Mutating a nanobody against a PhoU domain-containing protein

The target is a bacterial PhoU domain-containing protein: MKAQYEERMQADLNEVRRKFQKVAVLVEDQVRDTVQALIGWDKDLANKVILGDRQVNRRIKQIDYLCHAFIIRHAPSAGHLRFASAVLRLNVALERIGDYAGTIGREVLQLTVPPRKVSLVISK

The starting nanobody, numbered sequentially along its chain: QVQLQESGGGLVQAGGSLRLSCAASGSVTEIIKSTWYRQAPGKQREWVATMLDDGDTEYASSVEGRFTLSRDNAKNTVYLQMNSLKPEDTAVYYCNLIIDNRLYWGQGTQVTVSS

A model of the two together, with the target as the first chain:
């Protein structure tokens, strides 16, 4: 009984960690797409970035729910509580990064001349 | 370590079809995101289509309705079915996969659509 309870708590914690790691990877890639959309004046990619912000926000809400449910269900120790609290704070930062990417995507859609090329990556 | 192998490109007449494959081999765990890009000569690389791990897909407006993404998780392979091909689709097509926390690129495969 006690071992089964602790196994369930650890499984719930691992699920939060796994989902958070996934969304963090998607946000990093979202930023990469944003830069590419701007450099390439790629309006289709800009639209994808704008839509991707919605997908990221959905996943962040799910993680937020799982963190709160984990805290309520398990009354975790200080270490696990600190982890859940850190995920909740980082979710706010990830959501803001996604919002900025979406804003840049909308600016790309409104450009009437090609953005100035920057020599960060020289294609040829 | 993961390696990508793209295949299925070639020469086809306008109105024809091709199916591109992007097979991942090595220590493949979970494909979180798969994306196709293309680059025509003298042009910048452009996004074509994306599929997330939950099956959600998005397509560039120039290919929507003509191109379809699919996957075979047992083979760690992503497919791009390209129908009603146009000369404007001529490009080198690149597969990009996110597996765990790393980003992998394929070598590119040439698609040429003649009129």
């Amino acid at each position: 009984m006690k071992a089964q309870y602790e196994e369930r708590m650890q499984a719930d914690l691992n699920e939060v960690r796994r989902k958070f790691q996934k969304v963090a990877v998607l946000v990093e890639d979202q930023v990469r797409d944003t830069v590419q959309a701007l450099i390439g004046w790629d309006k289709d990619l800009a639209n994808k970035v704008i839509l991707g912000d919605r997908q990221v926000n959905r996943r962040i809400k799910q993680i937020d729910y799982l963190c709160h449910a984990f805290i309520i269900r398990h009354a975790p120790s200080a270490g696990h509580l600190r982890f859940a609290s850190a995920v909740l704070r980082l979710n706010v930062a990830l959501e803001r990064i996604g919002d900025y990417a979406g804003t840049i995507g909308r600016e790309v859609l409104q450009l009437t001349v090609p953005p100035r090329k920057v020599s960060l990556v020289i294609s040829k | 370590q993961v390696q990508l192998q793209e295949s299925g490109g070639g020469l086809v007449q306008a109105g024809g079809s091709l199916r591109l494959s992007c097979a991942a081999s090595g220590s493949v765990t979970e494909i979180i995101k798969s994306t196709w890009y293309r680059q025509a000569p003298g042009k910048q690389r452009e996004w074509v289509a994306t599929m997330l791990d939950d099956g959600d897909t998005e397509y560039a407006s120039s290919v929507e309705g003509r191109f379809t993404l699919s996957r075979d998780n047992a083979k760690n392979t992503v497919y791009l079915q390209m129908n009603s091909l146009k000369p404007e689709d001529t490009a080198v097509y690149y597969c990009n996969l996110i597996i765990d926390n790393r980003l992998y690129w394929g070598q590119g495969t040439q698609v040429t659509v003649s009129s």

All structures and changes in binding here are computed predictions, not measurements.

The binder's Asp53, in CDR2, forms salt bridges with the target's Lys22 and Arg59. Is Asp53Gly predicted to out-bind the starting design, our running best? No, it falls far short. No reliable pose emerges, probably because glycine offers those positive residues no charge.

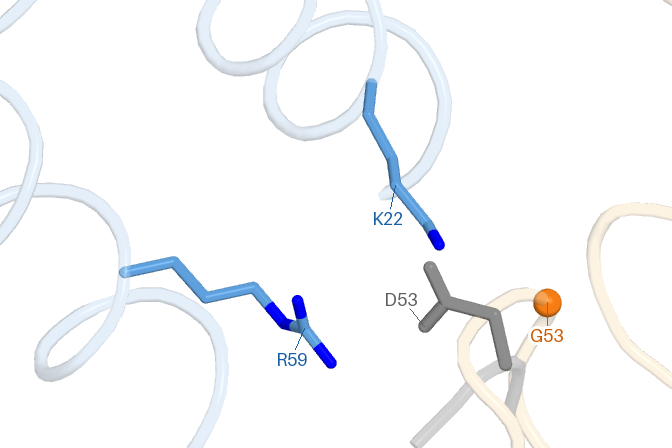
Asp53Gly beside the target's Lys22 and Arg59, with the old side chain gray, the new residue orange and target residues blue. Each close-up shows one of several predicted models, with close polar atoms joined by dashes; the text follows the consensus of the predictions, so the two can differ.

In CDR1, Ile32 rests against the target's Lys22 and Leu26, while CDR2's Leu52 meets its Gln55. Would Ile32Tyr with Leu52Gln help or hurt predicted binding? Hurt, badly. The complex becomes uncertain. Added bulk or added polarity could spoil the packing, but we cannot separate the two.

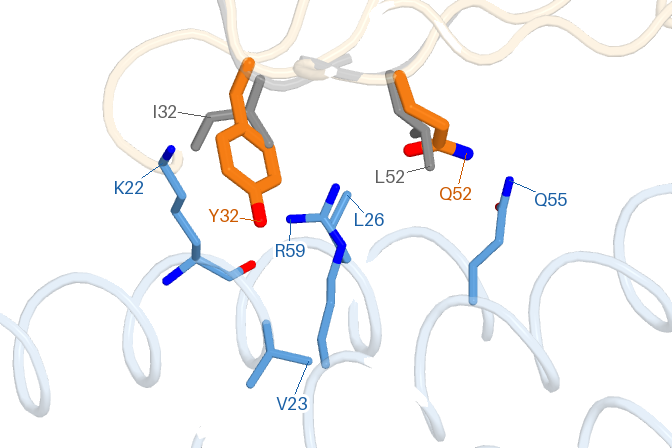
Ile32Tyr and Leu52Gln on the earlier pose, near the target's Lys22, Leu26 and Gln55.

CDR1's Lys33 lies against the target's Leu26 and Asp29, pairs with its Asp29 and Asp33, and sits near its like-charged Lys48. Should we prioritize Lys33Gly? No, predicted binding falls steeply. The mutant finds no convincing placement, plausibly because glycine leaves nothing to cover Leu26 and loosens the loop.

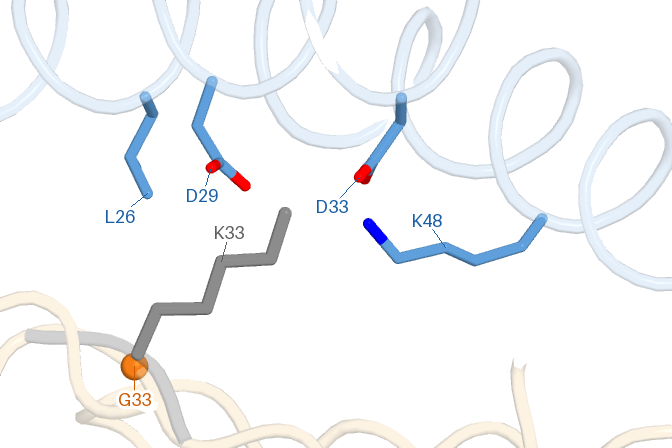
Lys33Gly on the earlier pose, with the target's Leu26, Asp29, Asp33 and Lys48.

CDR2's Asp56 hydrogen-bonds to the target's Gln55 and pairs with its Arg58, while CDR3's Leu103 leans on its Arg32. What is the net effect of Asp56Tyr with Leu103Lys? A predicted gain, and both carry forward. Tyr56 packs against Gln55 and Lys103 forms a salt bridge with Asp29, though the binder's Lys33 stops packing there. Either new contact might account for the gain.

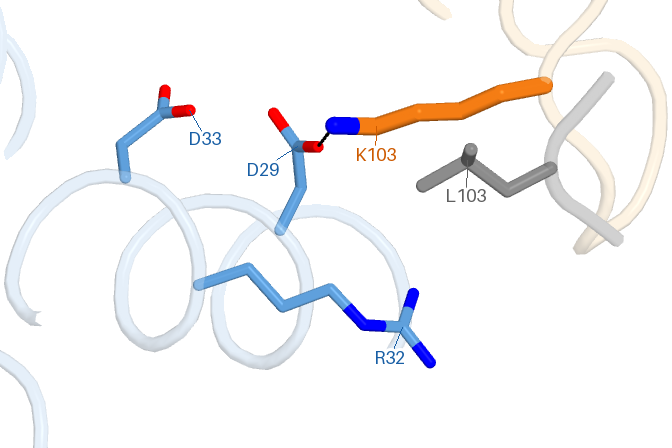
Leu103Lys near the target's Asp29, Arg32 and Asp33.

Can Leu52Ile with Lys103Asn, changing those binder contacts with the target's Gln55 and Asp29, beat the running best? No, it is predicted to fall short. Ile52 only grazes the target's Leu26 and Arg59, Asn103 hardly reaches its Asp29 and Arg32, and the binder's Lys33 shifts its packing from Leu26 to Asp29. Any of these changes could contribute.

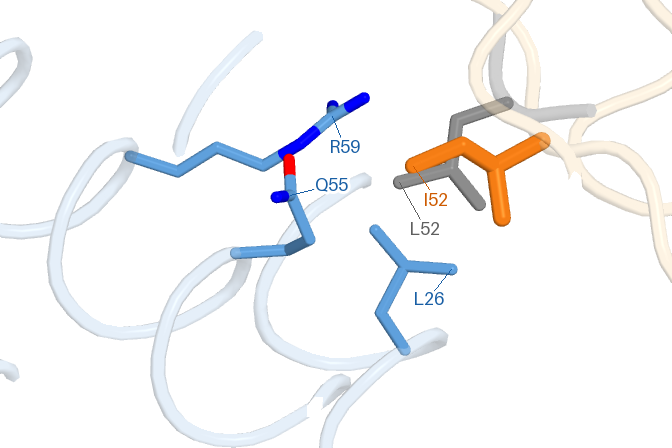
Leu52Ile with the target's Leu26, Gln55 and Arg59.

CDR2's Glu58 lies against the target's Leu51. Would Glu58Lys help or hurt? Hurt, by the prediction. Lysine keeps that contact, so packing doesn't explain the loss. Perhaps positive charge is unwelcome near a helix rich in lysine and arginine.

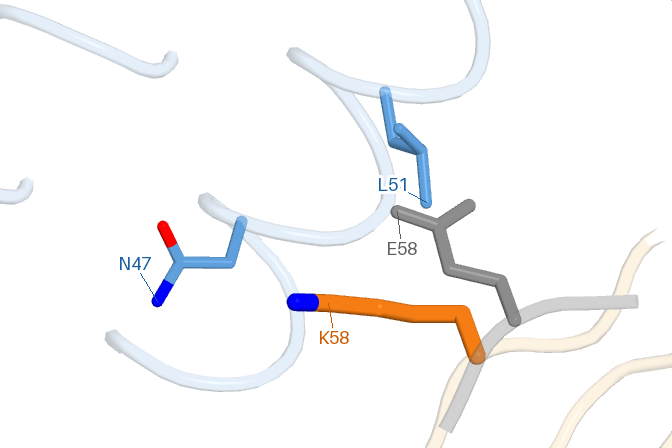
Glu58Lys beside the target's Asn47 and Leu51.

Should we prioritize Lys103Asn alone, changing the binder's partner for the target's Asp29? There is no particular reason to, since predicted binding is about unchanged, and Lys103 stays. Asparagine just brushes Asp29 and the target's Arg32, so the salt bridge seems dispensable here. That points to Leu52Ile as the likely cost in the earlier pair.

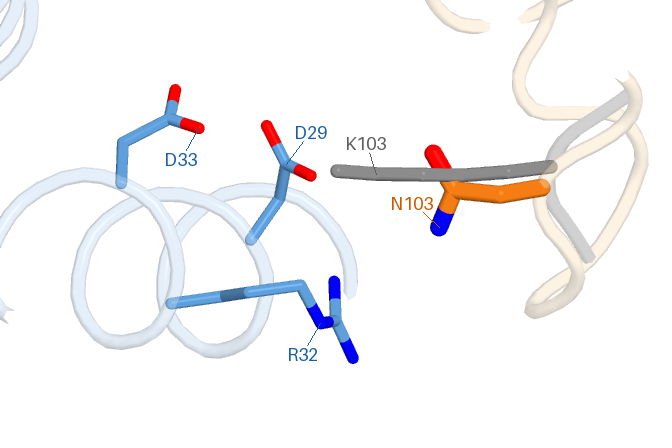
Lys103Asn near the target's Asp29, Arg32 and Asp33.

CDR1's Glu30 pairs with the target's Lys22, and CDR3's Asp100 skims its Val25. What is the net effect of Glu30Pro with Asp100Gln? A large predicted loss. Pro30 holds no lasting contact, Gln100 still skims Val25, and the binder's Lys103 adds packing on the target's Asp29. The missing salt bridge or proline's rigidity may be responsible, but neither mutation is isolated.

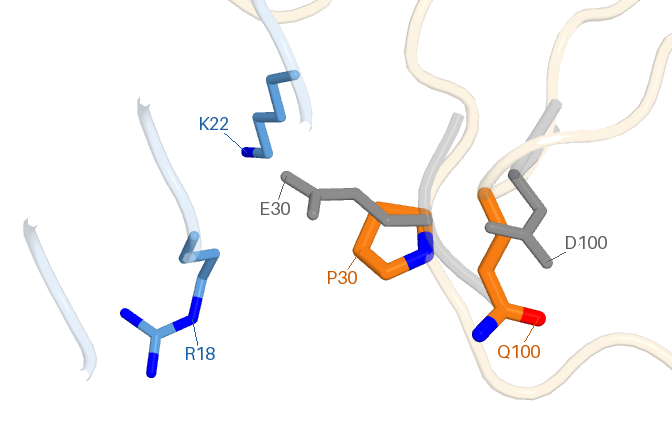
The Glu30Pro and Asp100Gln mutant near the target's Arg18 and Lys22.

The binder's Lys33 still touches the target's Leu26 and pairs with its Asp29 and Asp33, close to its Lys48. Is Lys33Leu expected to out-bind the running best? Yes, and it carries forward. Leucine keeps the Leu26 contact and the pose shifts. The binder's Glu30 and Ile32 reach the target's Arg59, and Ile32's backbone hydrogen-bonds to its Gln55. Three binder-to-target contacts go: Asp53 to Lys22, Asp54 to Arg59, and Tyr56 to Gln55. Hydrophobic packing without repulsion from Lys48 apparently outweighs the lost salt bridges.

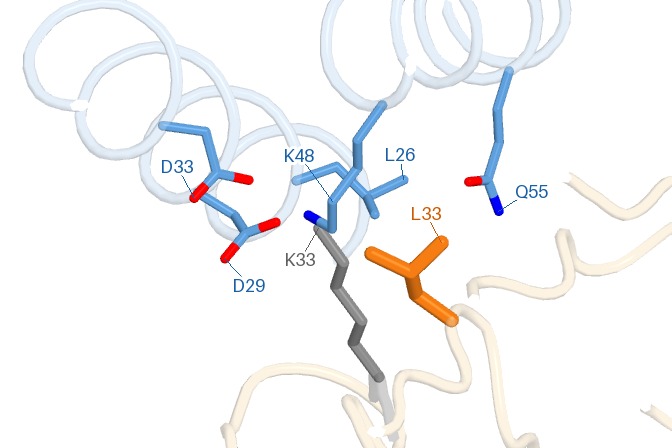
Lys33Leu among the target's Leu26, Asp29, Asp33, Lys48 and Gln55.

In this pose, the binder's Asp100 packs against the target's Lys22 and forms a salt bridge with it. Would Asp100Tyr help or hurt predicted binding? Hurt, greatly. Tyrosine finds no stable partner, and the binder's Thr35 leaves the target's Lys48. The charge pair probably helps anchor CDR3.

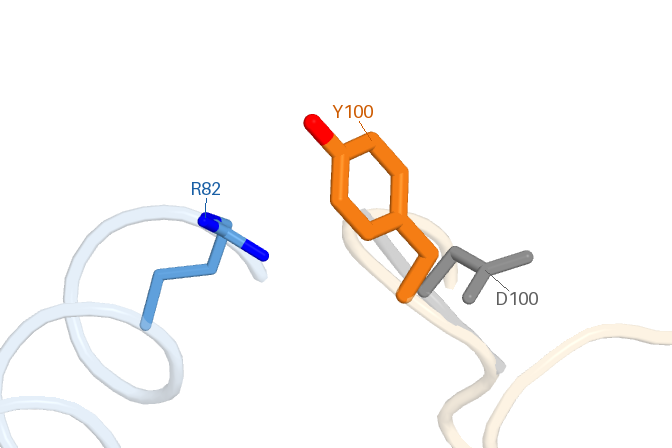
Asp100Tyr and the target's Arg82, with the old binder laid onto the new pose.

The binder's Lys103 packs and pairs with the target's Asp29, near its positive Arg32. Should we prioritize Lys103Asp? No, predicted binding drops sharply, and no dependable pose remains. Neutral asparagine was tolerated earlier, so repulsion from Asp29 is a likelier cause than the missing salt bridge.

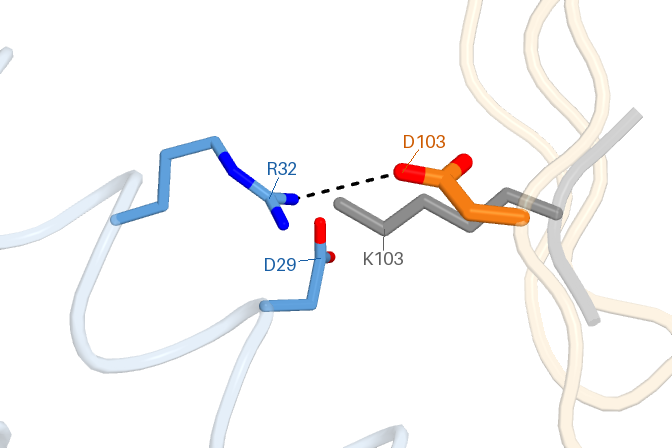
Lys103Asp beside the target's Asp29 and Arg32.

The binder's Leu33 sits against the target's Leu26. What is the net effect of Leu33Asp? A heavy predicted loss, with the binder's position left unresolved. A short, charged side chain presumably covers Leu26 poorly and repels the target's Asp29.

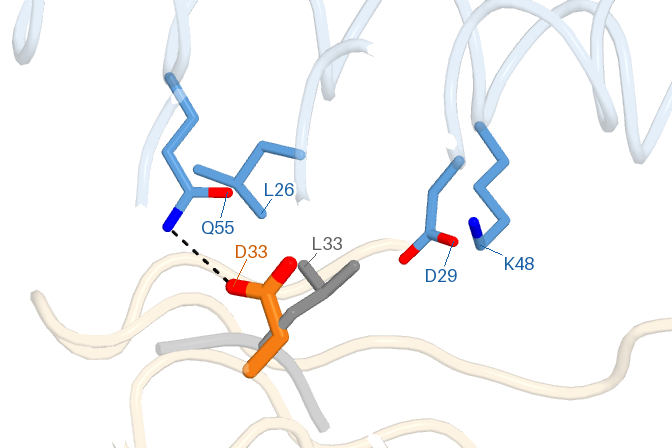
Leu33Asp among the target's Leu26, Asp29, Lys48 and Gln55.

The binder's Asp53 now packs against and hydrogen-bonds to the target's Gln55, and pairs with its Arg58 and Arg59. Can Asp53Tyr beat the running best? No, it is predicted to fall far behind, with no trustworthy pose. Both glycine and tyrosine lose here, suggesting that the negative charge matters.

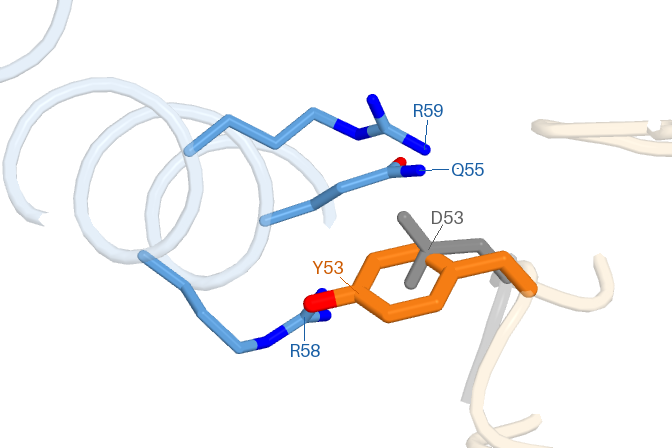
Asp53Tyr on the earlier pose, with the target's Gln55, Arg58 and Arg59.

CDR3's Asn101 rests on the target's Gln21. Would Asn101Tyr help or hurt? Hurt, by a wide predicted margin. Tyrosine lands on the target's Val25 and the pose moves. The binder's Glu30 trades the target's Arg59 for Arg18, Asp53 regains Lys22, and Ile32 loses Leu26 and Gln55. The larger ring may push CDR1 out of place.

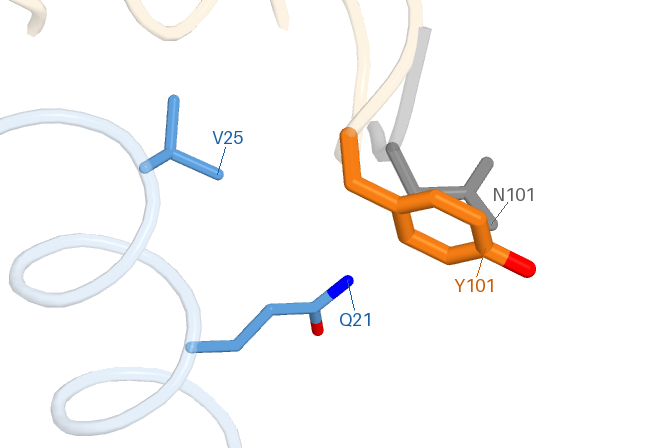
Asn101Tyr near the target's Gln21 and Val25, with the old binder laid onto the new pose.

Should we prioritize Lys103Tyr, replacing the binder side chain paired with the target's Asp29? No, expected binding falls a long way. Tyrosine hydrogen-bonds to the target's Arg32 and packs against it and Lys124. As the pose shifts, the binder's Asp53 and Tyr56 recover earlier contacts, but Glu30 and Ile32 lose the target's Arg59, and Ile32 its bond to Gln55. The ring's new contacts seem to come at CDR1's expense.

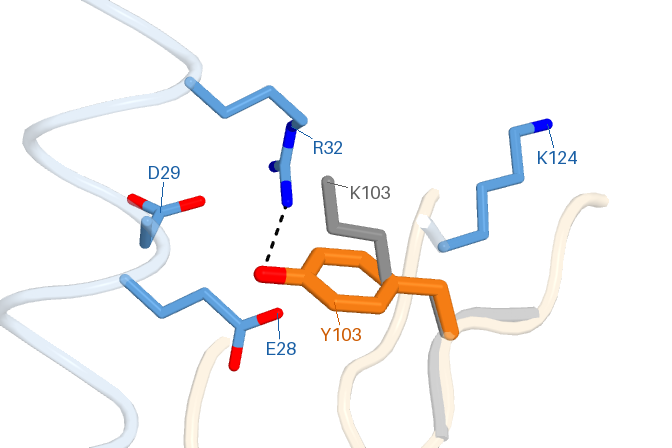
Lys103Tyr near the target's Asp29, Arg32 and Lys124, with the old binder laid onto the new pose.

The binder's Ile32 nestles among the target's Lys22, Leu26 and Arg59, its backbone bonded to Gln55. What is the net effect of Ile32Arg? A large predicted loss, leaving no credible pose. Arginine is probably too long for this site and is repelled by its two positive neighbors.

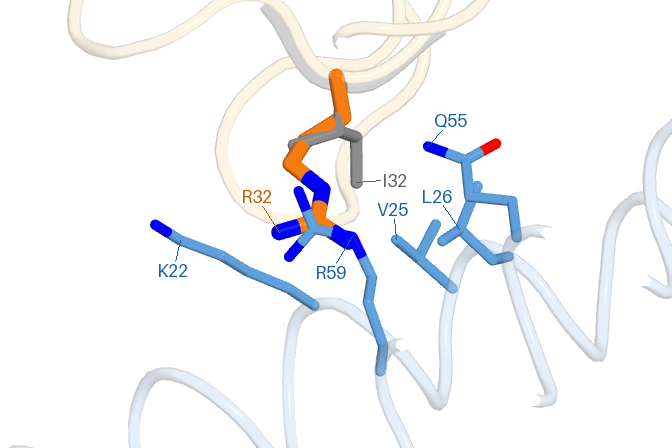
Ile32Arg on the earlier pose, with the target's Lys22, Leu26, Gln55 and Arg59.

The binder's Leu52 now lies against the target's Leu51, Arg54 and Gln55. Is Leu52Ile predicted to out-bind the running best? Yes, and it is kept. Isoleucine touches the same three residues, so the contacts don't explain the gain. Its branching may suit the pose that came with Leu33, although it seemed costly in the earlier one.

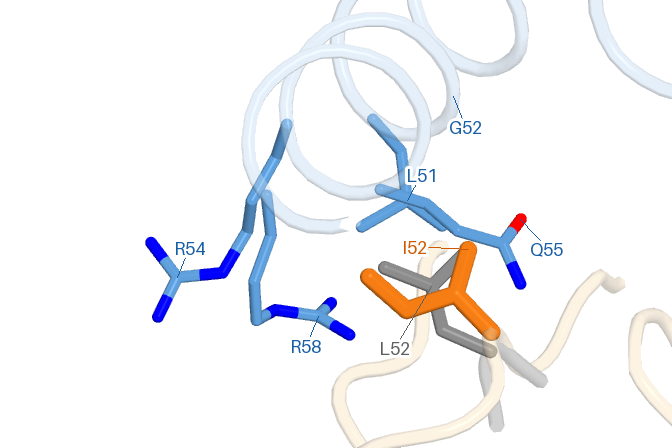
Leu52Ile beside the target's Leu51, Arg54, Gln55 and Arg58.

The best design overall carries Lys33Leu, Leu52Ile, Asp56Tyr and Leu103Lys. It has a confidently modelled interface and is predicted to bind far better than the start: QVQLQESGGGLVQAGGSLRLSCAASGSVTEIILSTWYRQAPGKQREWVATMIDDGYTEYASSVEGRFTLSRDNAKNTVYLQMNSLKPEDTAVYYCNLIIDNRKYWGQGTQVTVSS

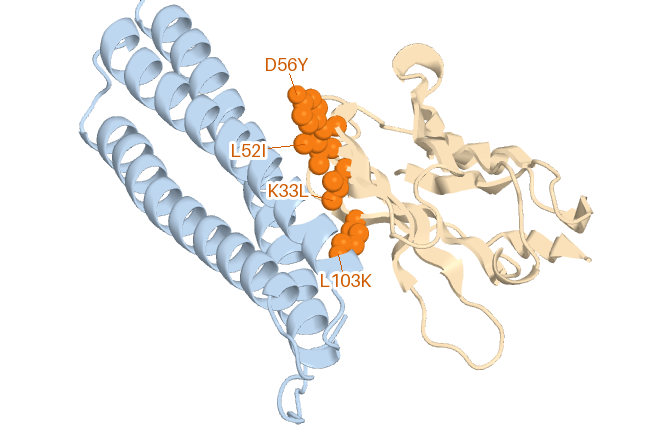
The final complex, with the target pale blue, the binder pale orange and the mutated side chains as orange spheres.

So what does this target want? The predictions favor aliphatic binder side chains on its helices: Ile32 and Leu33 against its Leu26 and, in the final pose, Ile52 against its Leu51, Arg54 and Gln55. Around these they favor acids facing its positive residues: Glu30 toward Lys22 and Arg59, Asp53 toward Arg58 and Arg59, and Asp100 toward Lys22. The binder's Asp54 and Tyr56 both engage the target's Arg54, and framework Trp47, Ala60 and Ser61 meet its Asp44, though none of these was mutated alone. Binder position 103, opposite the target's Asp29, takes lysine, and tolerated asparagine in the earlier pose.

On the binder, the predictions argue against glycine at 33 or 53, aspartate at 33 or 103, arginine at 32, lysine at 58, and tyrosine at 53, 100, 101 or 103. They also favor retesting a conservative mutation once the pose has moved.